Side-chain substitutions in a minibinder for a helix-turn-helix protein

The target is a helix-turn-helix DNA binding domain protein from Caudoviricetes.

Target sequence: MATPFDTQRTATPAAADLDSINHPSDKQVLFAAALLHQREWQTGGQHYVSRAADIMVAIDAAKSKVDMHYGRALNIELAAQGHKMLTRSGISKLIELLYACPHTKAQADSQVHSDDIEGFWVVEGEIVKVQIAVHGSGRPYGKRLDTETGKFVYGKGLLGPIRRGEAERLTLDRAKALGHLYGRCVCCGATLTNEESIEAGIGPICASKF

Starting minibinder: NNPFGWPVTEENQPEYEYEMEYQEMREKNLKKAIKEGFSEKEAESLLALAIALSDKLGKDDFDEIEEMFEELLELFD

Predicted complex (target, then binder):
């Protein structure tokens, strides 16, 4: 009896898998495709999502190749790429994740895009500088001011509050107030040593950047 | 000096630390997905999607990205 099961188990898996899987419905695929196209995925002019996510390409391809049974067509495309297949429950969870992402038209007033994220921010009372990792990934990263040393040190999780619109850009007035409190320019970390900079709460070079 | 081949200075030390942690997160999670039966290309695609979703949702802690990635791996059969 092992020979028939061995033959059955070595048969083309894609065909057997396609018959056994609960494919996404046509409505789910169409909705997922709409959600994908209603969001801006580019950062700095790059097509990050379309290059990086074969699943999203497969959704678009399935939609373009057939008039019905989009879920089965999607899984044929995924299987042809050697990928695991997307289940009906799986696409339902993907739809929830995509829906939670801001619609491009709804983003403008409450969120900070990666193209505008660089600079100085106040995150939960700390001074954060955001820069681009130009020597590596090209991604933005955050560093926070250590007020005892005057150095900016890398910190985890600093960009999330900024992206969600929960942080404020550092204003000149606030930079001066914090400079008075710490005895340091909060933009560069230098100790305020002369009467004019102590009075101003900020170094003259840093003040000119506002 | 760092493994990326650019000189580490006091000014760019935070960039180096970020890049080391980012690449370590990538390598750890790609290896985990490959052990779970995903192809290398598939794992890279899903990790890129997890990062993009996390960025859009304002989740940039690497533990949060890893949680998103694990959730995405569960969507497939």
């Amino acid at each position: 009896m092992a020979t028939p099961f061995d033959t059955q188990r070595t048969a083309t898996p894609a065909a057997a898998d396609l018959d056994s899987i609960n494919h996404p419905s046509d409505k789910q695929v169409l909705f997922a495709a709409a959600l994908l196209h209603q969001r801006e995925w580019q950062t700095g002019g790059q097509h990050y999502v379309s290059r990086a996510a074969d699943i999203m390409v497969a959704i678009d391809a399935a939609k373009s190749k057939v008039d019905m049974h989009y879920g089965r067509a999607l899984n044929i495309e995924l299987a042809a790429q050697g990928h695991k297949m997307l289940t009906r429950s799986g696409i339902s969870k993907l739809i929830e994740l995509l829906y939670a992402c801001p619609h491009t038209k709804a983003q403008a007033d409450s969120q900070v895009h990666s193209d505008d994220i660089e600079g100085f921010w106040v995150v939960e009372g700390e001074i954060v500088k955001v820069q681009i990792a130009v020597h590596g990934s090209g991604r933005p990263y955050g560093k926070r001011l250590d007020t005892e040393t005057g150095k900016f040190v890398y910190g985890k999780g600093l960009l999330g509050p900024i992206r969600r619109g929960e942080a404020e850009r550092l204003t000149l007035d606030r930079a001066k107030a914090l400079g008075h409190l710490y005895g340091r320019c909060v933009c560069c970390g230098a100790t305020l040593t002369n009467e004019e900079s102590i009075e101003a709460g900020i170094g003259p070079i840093c003040a000119s950047k506002f | 000096n760092n493994p990326f081949g650019w000189p580490v200075t006091e000014e760019n030390q935070p960039e180096y630390e970020y890049e080391m942690e980012y690449q370590e997160m990538r390598e750890k999670n790609l290896k985990k997905a490959i052990k779970e039966g995903f192809s290398e290309k598939e794992a890279e695609s899903l990790l890129a999607l997890a990062i993009a979703l996390s960025d859009k949702l304002g989740k940039d802690d690497f533990d949060e990205i890893e949680e998103m990635f694990e959730e995405l791996l569960e969507l497939f059969d």

All structures and binding effects described here are computed, and none has been measured.

Round 1: what do E15A and F76V do to the starting design, our first reference? Binder Glu15 hydrogen-bonds to target Val134 and His135, while binder Phe76 rests against target Ile55, Lys84, Met85 and Leu86.

Result: The pair is predicted to impair binding severely. Ala15 keeps only target Tyr141, Val76 leaves its patch, and the binder shifts. Lost hydrogen bonds and lost hydrophobic bulk could both contribute.

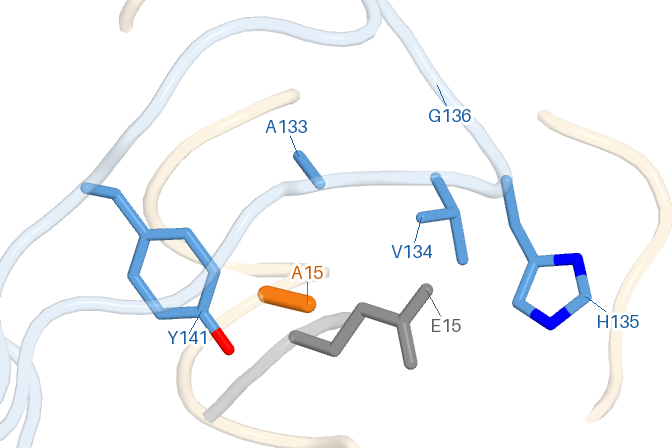
E15A near target Val134, His135 and Tyr141, with the old side chain gray, the new one orange and target residues blue. Dashes in these pictures mark polar contacts in a single prediction; the text counts only contacts that most of the models share.

Round 2: how about Y22F with K59Y? Binder Tyr22 lies against target Ser137 and Arg139, and binder Lys59 grazes target Arg164.

Result: This is a poorer predicted binder. Both new residues keep the old neighbors, yet the pose moves and contacts with target His83 and Lys84 disappear. The local contacts do not explain why.

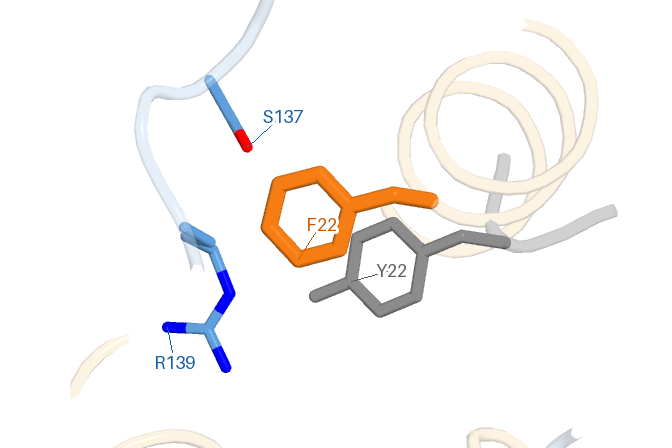
Y22F beside target Ser137 and Arg139.

Round 3: what happens with P14N, E19K and L46E? Binder Pro14 meets target Lys143 and Tyr154, binder Glu19 hydrogen-bonds to target Ser137, and binder Leu46 brushes target Ile55.

Result: The variant underperforms badly in silico, and its position on the target cannot be reliably modelled. Reversing a charge near target Arg139 or adding one beside Ile55 might be responsible.

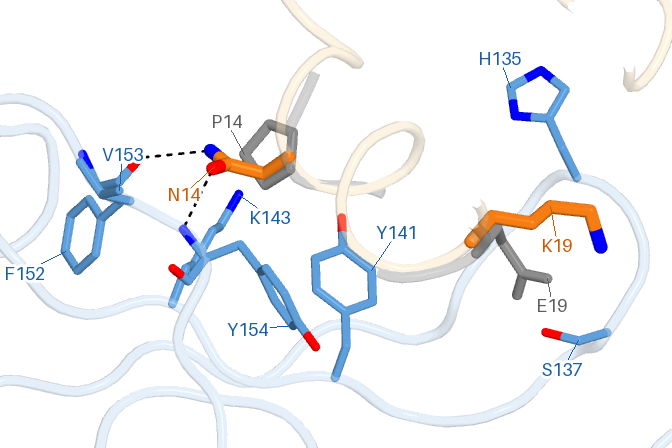
P14N and E19K with target His135, Ser137, Lys143 and Tyr154.

Round 4: what follows from P14G and L53I? Binder Pro14 touches target Lys143 and Tyr154, while binder Leu53 leans on target Trp41.

Result: These substitutions are predicted to improve binding, and both enter the reference. Gly14 makes only faint contact, but Ile53 reaches target Leu98 and Cys101 as well as Trp41. Isoleucine's branching may suit this hydrophobic patch, though the glycine could share the credit.

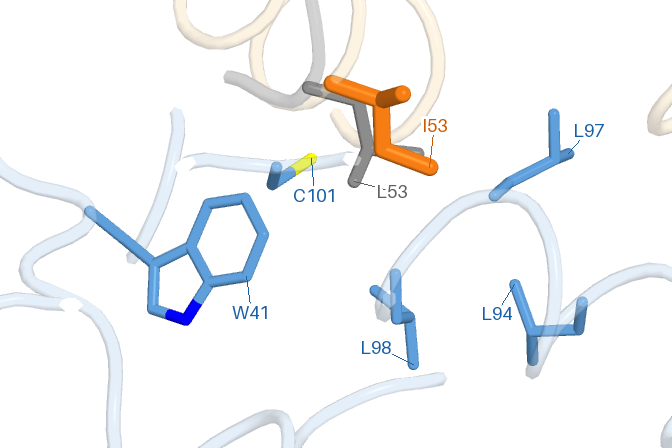
L53I among target Trp41, Leu98 and Cys101.

Round 5: how do N1G, E17Q and I53L compare? Binder Asn1 has no lasting partner, binder Glu17 touches target Tyr154, and binder Ile53 spans target Trp41, Leu98 and Cys101.

Result: The reference outperforms this variant in silico. Gln17 retains its contact and Gly1 makes none, while Leu53 keeps only target Trp41. That suggests shape matters at position 53, although the lost charge at 17 may also count.

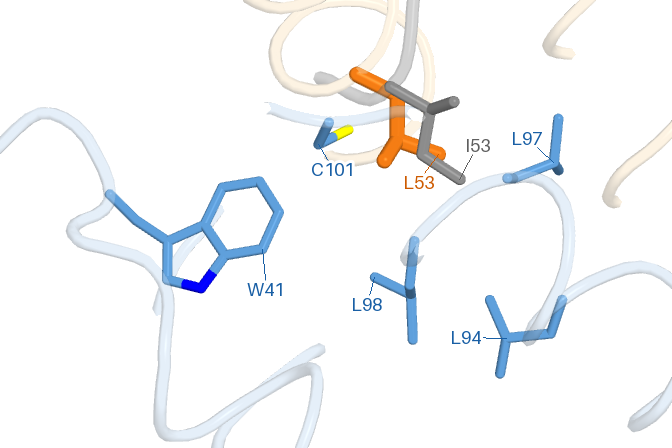
I53L beside target Trp41, Leu98 and Cys101.

Round 6: what about I53V, D55G and E71K? Binder Ile53 occupies the target's Trp41 patch, binder Asp55 forms a salt bridge with target Arg139, and binder Glu71 skims target Lys93 and Leu97.

Result: Predicted binding is much poorer. Val53 holds only target Cys101, Gly55 loses the salt bridge, and Lys71 finds no stable partner. Removing acids near basic target residues probably hurts, and glycine may also loosen the helix.

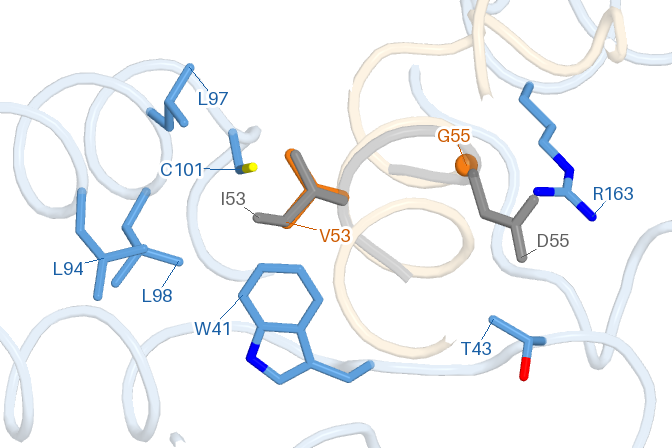
I53V and D55G with target Trp41, Leu98, Cys101 and Arg163.

Round 7: where do E15R, K56F and L57I lead? Binder Glu15 hydrogen-bonds to target Val134, His135 and Tyr141. Binder Lys56 bonds to the backbone of target Glu40, and binder Leu57 covers target Ala100 and Cys101.

Result: The trio is predicted to impair binding greatly. Phe56 spreads across target Arg39 to Gln42, Cys101 and Pro102, but Arg15 loses target His135 and Ile57 largely withdraws. The broader aromatic contact apparently cannot offset these losses, and may itself crowd the site.

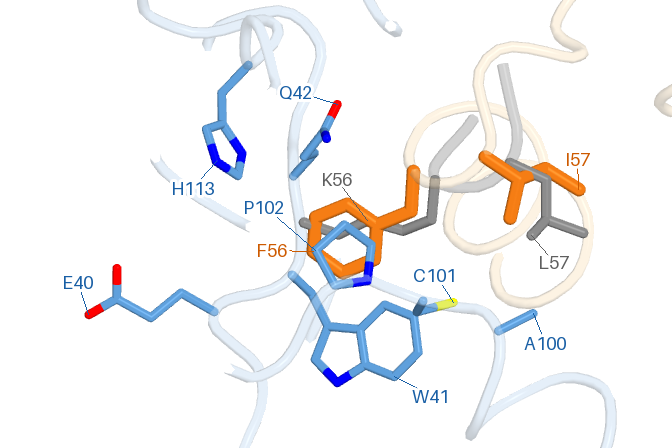
K56F and L57I near target Glu40, Trp41, Ala100 and Cys101.

Round 8: what is the effect of I51S and L57M? Binder Ile51 only grazes target Arg139, while binder Leu57 sits against target Ala100 and Cys101.

Result: This is a far poorer predicted binder. Ser51 remains marginal, Met57 leaves its patch, and the pose shifts. Neither methionine nor isoleucine has reproduced leucine's contacts at 57, hinting that its shape matters more than hydrophobicity alone.

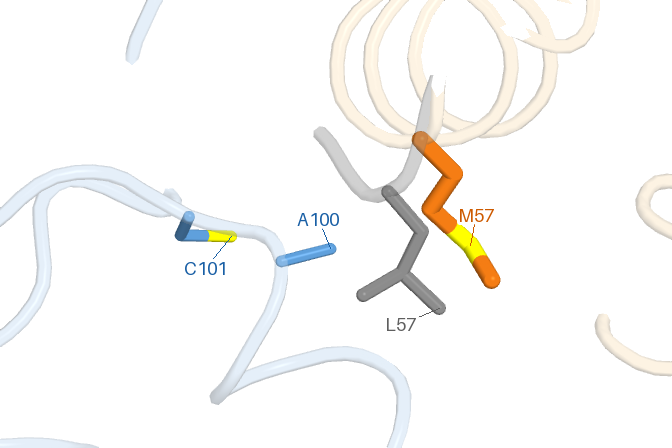
L57M beside target Ala100 and Cys101.

Round 9: how does the design respond to Y18F, I53L and E71A? Binder Tyr18 hydrogen-bonds to target Arg139 and lies against Tyr141 and Tyr154. Binder Ile53 contacts the target's Trp41 patch, and binder Glu71 lightly meets target Lys93.

Result: It underperforms by a wide margin in silico. Phe18 keeps the aromatic neighbors but loses the hydrogen bond, Leu53 and Ala71 have no persistent contacts, and the binder moves. The missing hydroxyl may compound a poorer fit at 53.

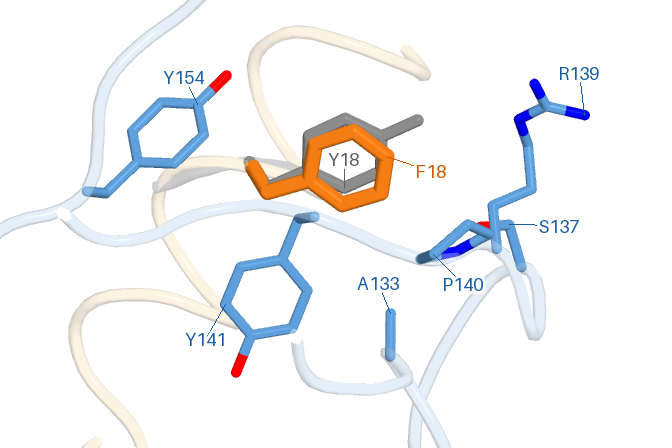
Y18F with target Arg139, Tyr141 and Tyr154, the old binder superimposed on the new pose.

Round 10: what do G14D and S45T bring? Binder Gly14 is loosely adjacent to target Tyr141, Lys143 and Tyr154, and binder Ser45 to target Ala52 and Asp54.

Result: They are predicted to impair binding. Asp14 gains a salt bridge with target Lys143 and Thr45 meets target Ile55, but binder Glu10 loses its bridge to target Lys151. One ion pair may simply displace another, which does not fully explain the decline.

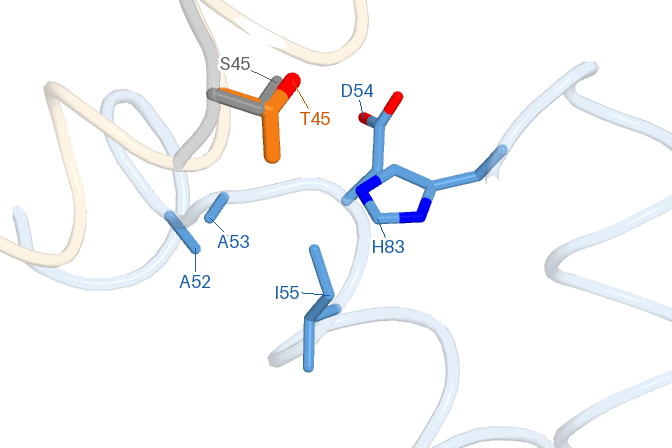
S45T near target Ala52, Asp54 and Ile55.

Round 11: what comes of E15V and L75V? Binder Glu15 makes its hydrogen bonds around target His135, and binder Leu75 nestles against target Gly90, Lys93 and Leu94.

Result: A much poorer predicted binder emerges. Val75 keeps those neighbors, whereas Val15 retains target Ala133 and Tyr141 but none of the hydrogen bonds. Their loss is a likely cause, though binder Asp77 also loses its backbone bond to target Met85.

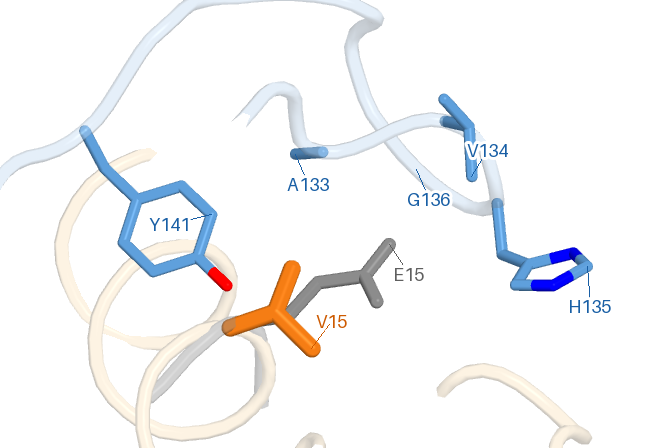
E15V among target Ala133, Val134, His135 and Tyr141.

Round 12: how do L46M and L49A fare? Binder Leu46 contacts target Ile55, while binder Leu49 lightly touches target Ile55, Met56 and Leu94.

Result: The pair heavily underperforms in silico. The binder repositions, leaving Met46 and Ala49 just brushing target Tyr99 and Phe31, respectively. The leucines may brace the binder's own helices as well as the interface.

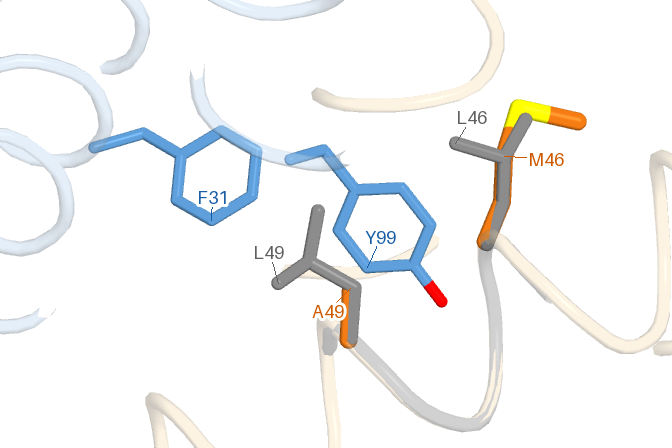
L49A and L46M with target Phe31 and Tyr99, the old binder superimposed on the new pose.

Round 13: what happens with E15R, S45T and L75F? Binder Glu15 bonds to the target's His135 region, binder Ser45 skims target Ala52 and Asp54, and binder Leu75 lies against target Gly90, Lys93 and Leu94.

Result: The combination is predicted to impair binding sharply, and yields no dependable pose. Charge reversal at 15 and crowding at 75 are plausible causes, but there are no reliable contacts to check.

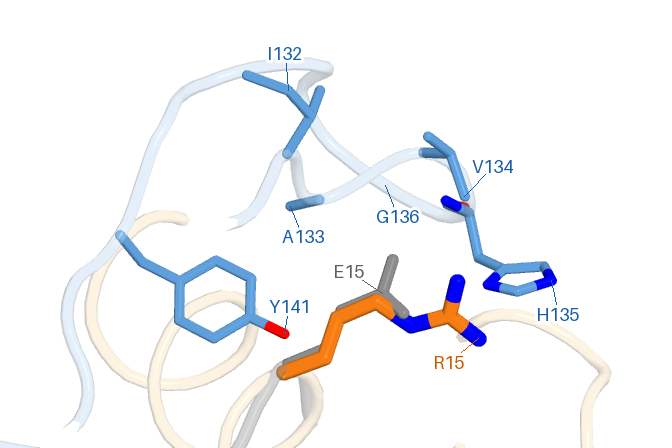
E15R near target Val134, His135 and Tyr141, the variant superimposed on the earlier design's pose.

Round 14: what about N29S, E36L and K56N? Binder Asn29 has no regular partner, and binder Glu36 grazes target Lys84. Binder Lys56 touches target Trp41 and Cys101 and bonds to the backbone of target Glu40.

Result: This is a better predicted binder, and all three substitutions join the reference. Asn56 keeps target Trp41 and Cys101, adds Gln42, and trades the Glu40 bond for one from its own backbone to target Gln111. A compact polar residue may fit better here, though Ser29 and Leu36, both without steady target contacts, could help through the fold.

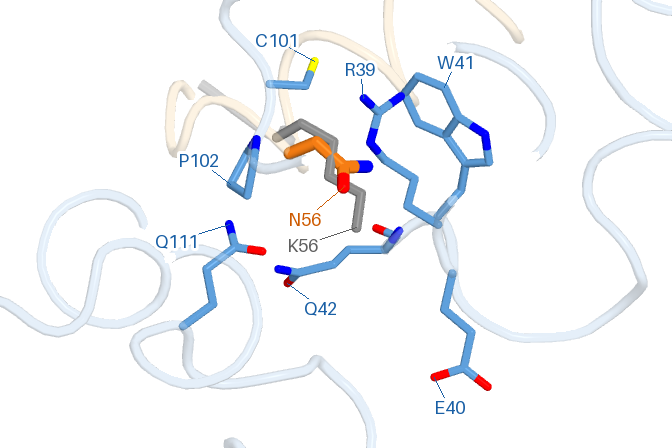
K56N among target Glu40, Trp41, Gln42, Cys101 and Gln111.

Round 15: what do N1Q and A48N do? Binder Asn1 makes no consistent contact, and binder Ala48 only just reaches target Ala52.

Result: Predicted binding is essentially unchanged, so the reference stays. Neither new residue settles against the target, suggesting that these positions contribute little.

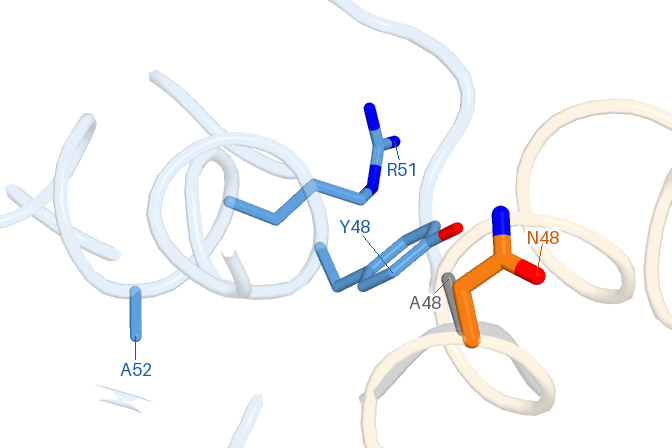
A48N near target Tyr48, Arg51 and Ala52.

The best design is the round 14 reference, carrying P14G, N29S, E36L, L53I and K56N. It is a far better predicted binder than the start, with a confidently modelled interface.

Final sequence: NNPFGWPVTEENQGEYEYEMEYQEMREKSLKKAIKLGFSEKEAESLLALAIAISDNLGKDDFDEIEEMFEELLELFD

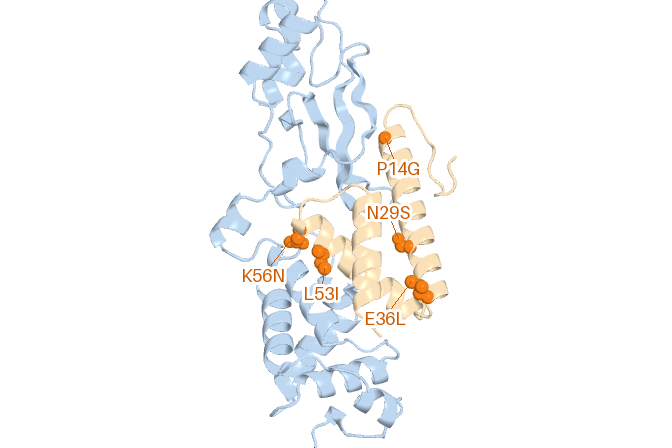
The final complex, with the target pale blue, the binder pale orange and side chains that differ from the start as orange spheres.

What does this target want? Since substitutions always came in groups, each preference is an inference. Along the target stretch from Ala133 to Tyr141, the predictions favor hydrogen-bonding and acidic side chains: binder Glu15 for Val134 and His135, Glu19 for Ser137, and Tyr18 and Asp55 for Arg139.

At the hydrophobic surfaces they favor particular shapes: binder Ile53 against target Trp41 and Leu98, Leu57 against Ala100 and Cys101, Leu75 against Leu94, and a large Phe76 against Ile55, Met85 and Leu86. Binder Leu46 and Leu49 look worth keeping, as do the small Gly14 and the compact, polar Asn56.

The predictions argue against neutralizing or reversing those acids, stripping the tyrosine hydroxyls at binder positions 18 and 22, or treating hydrophobic residues as interchangeable. They also disfavor poses that pull binder Phe38 and Glu42 away from target Lys84 and His83, even when a new contact appears elsewhere.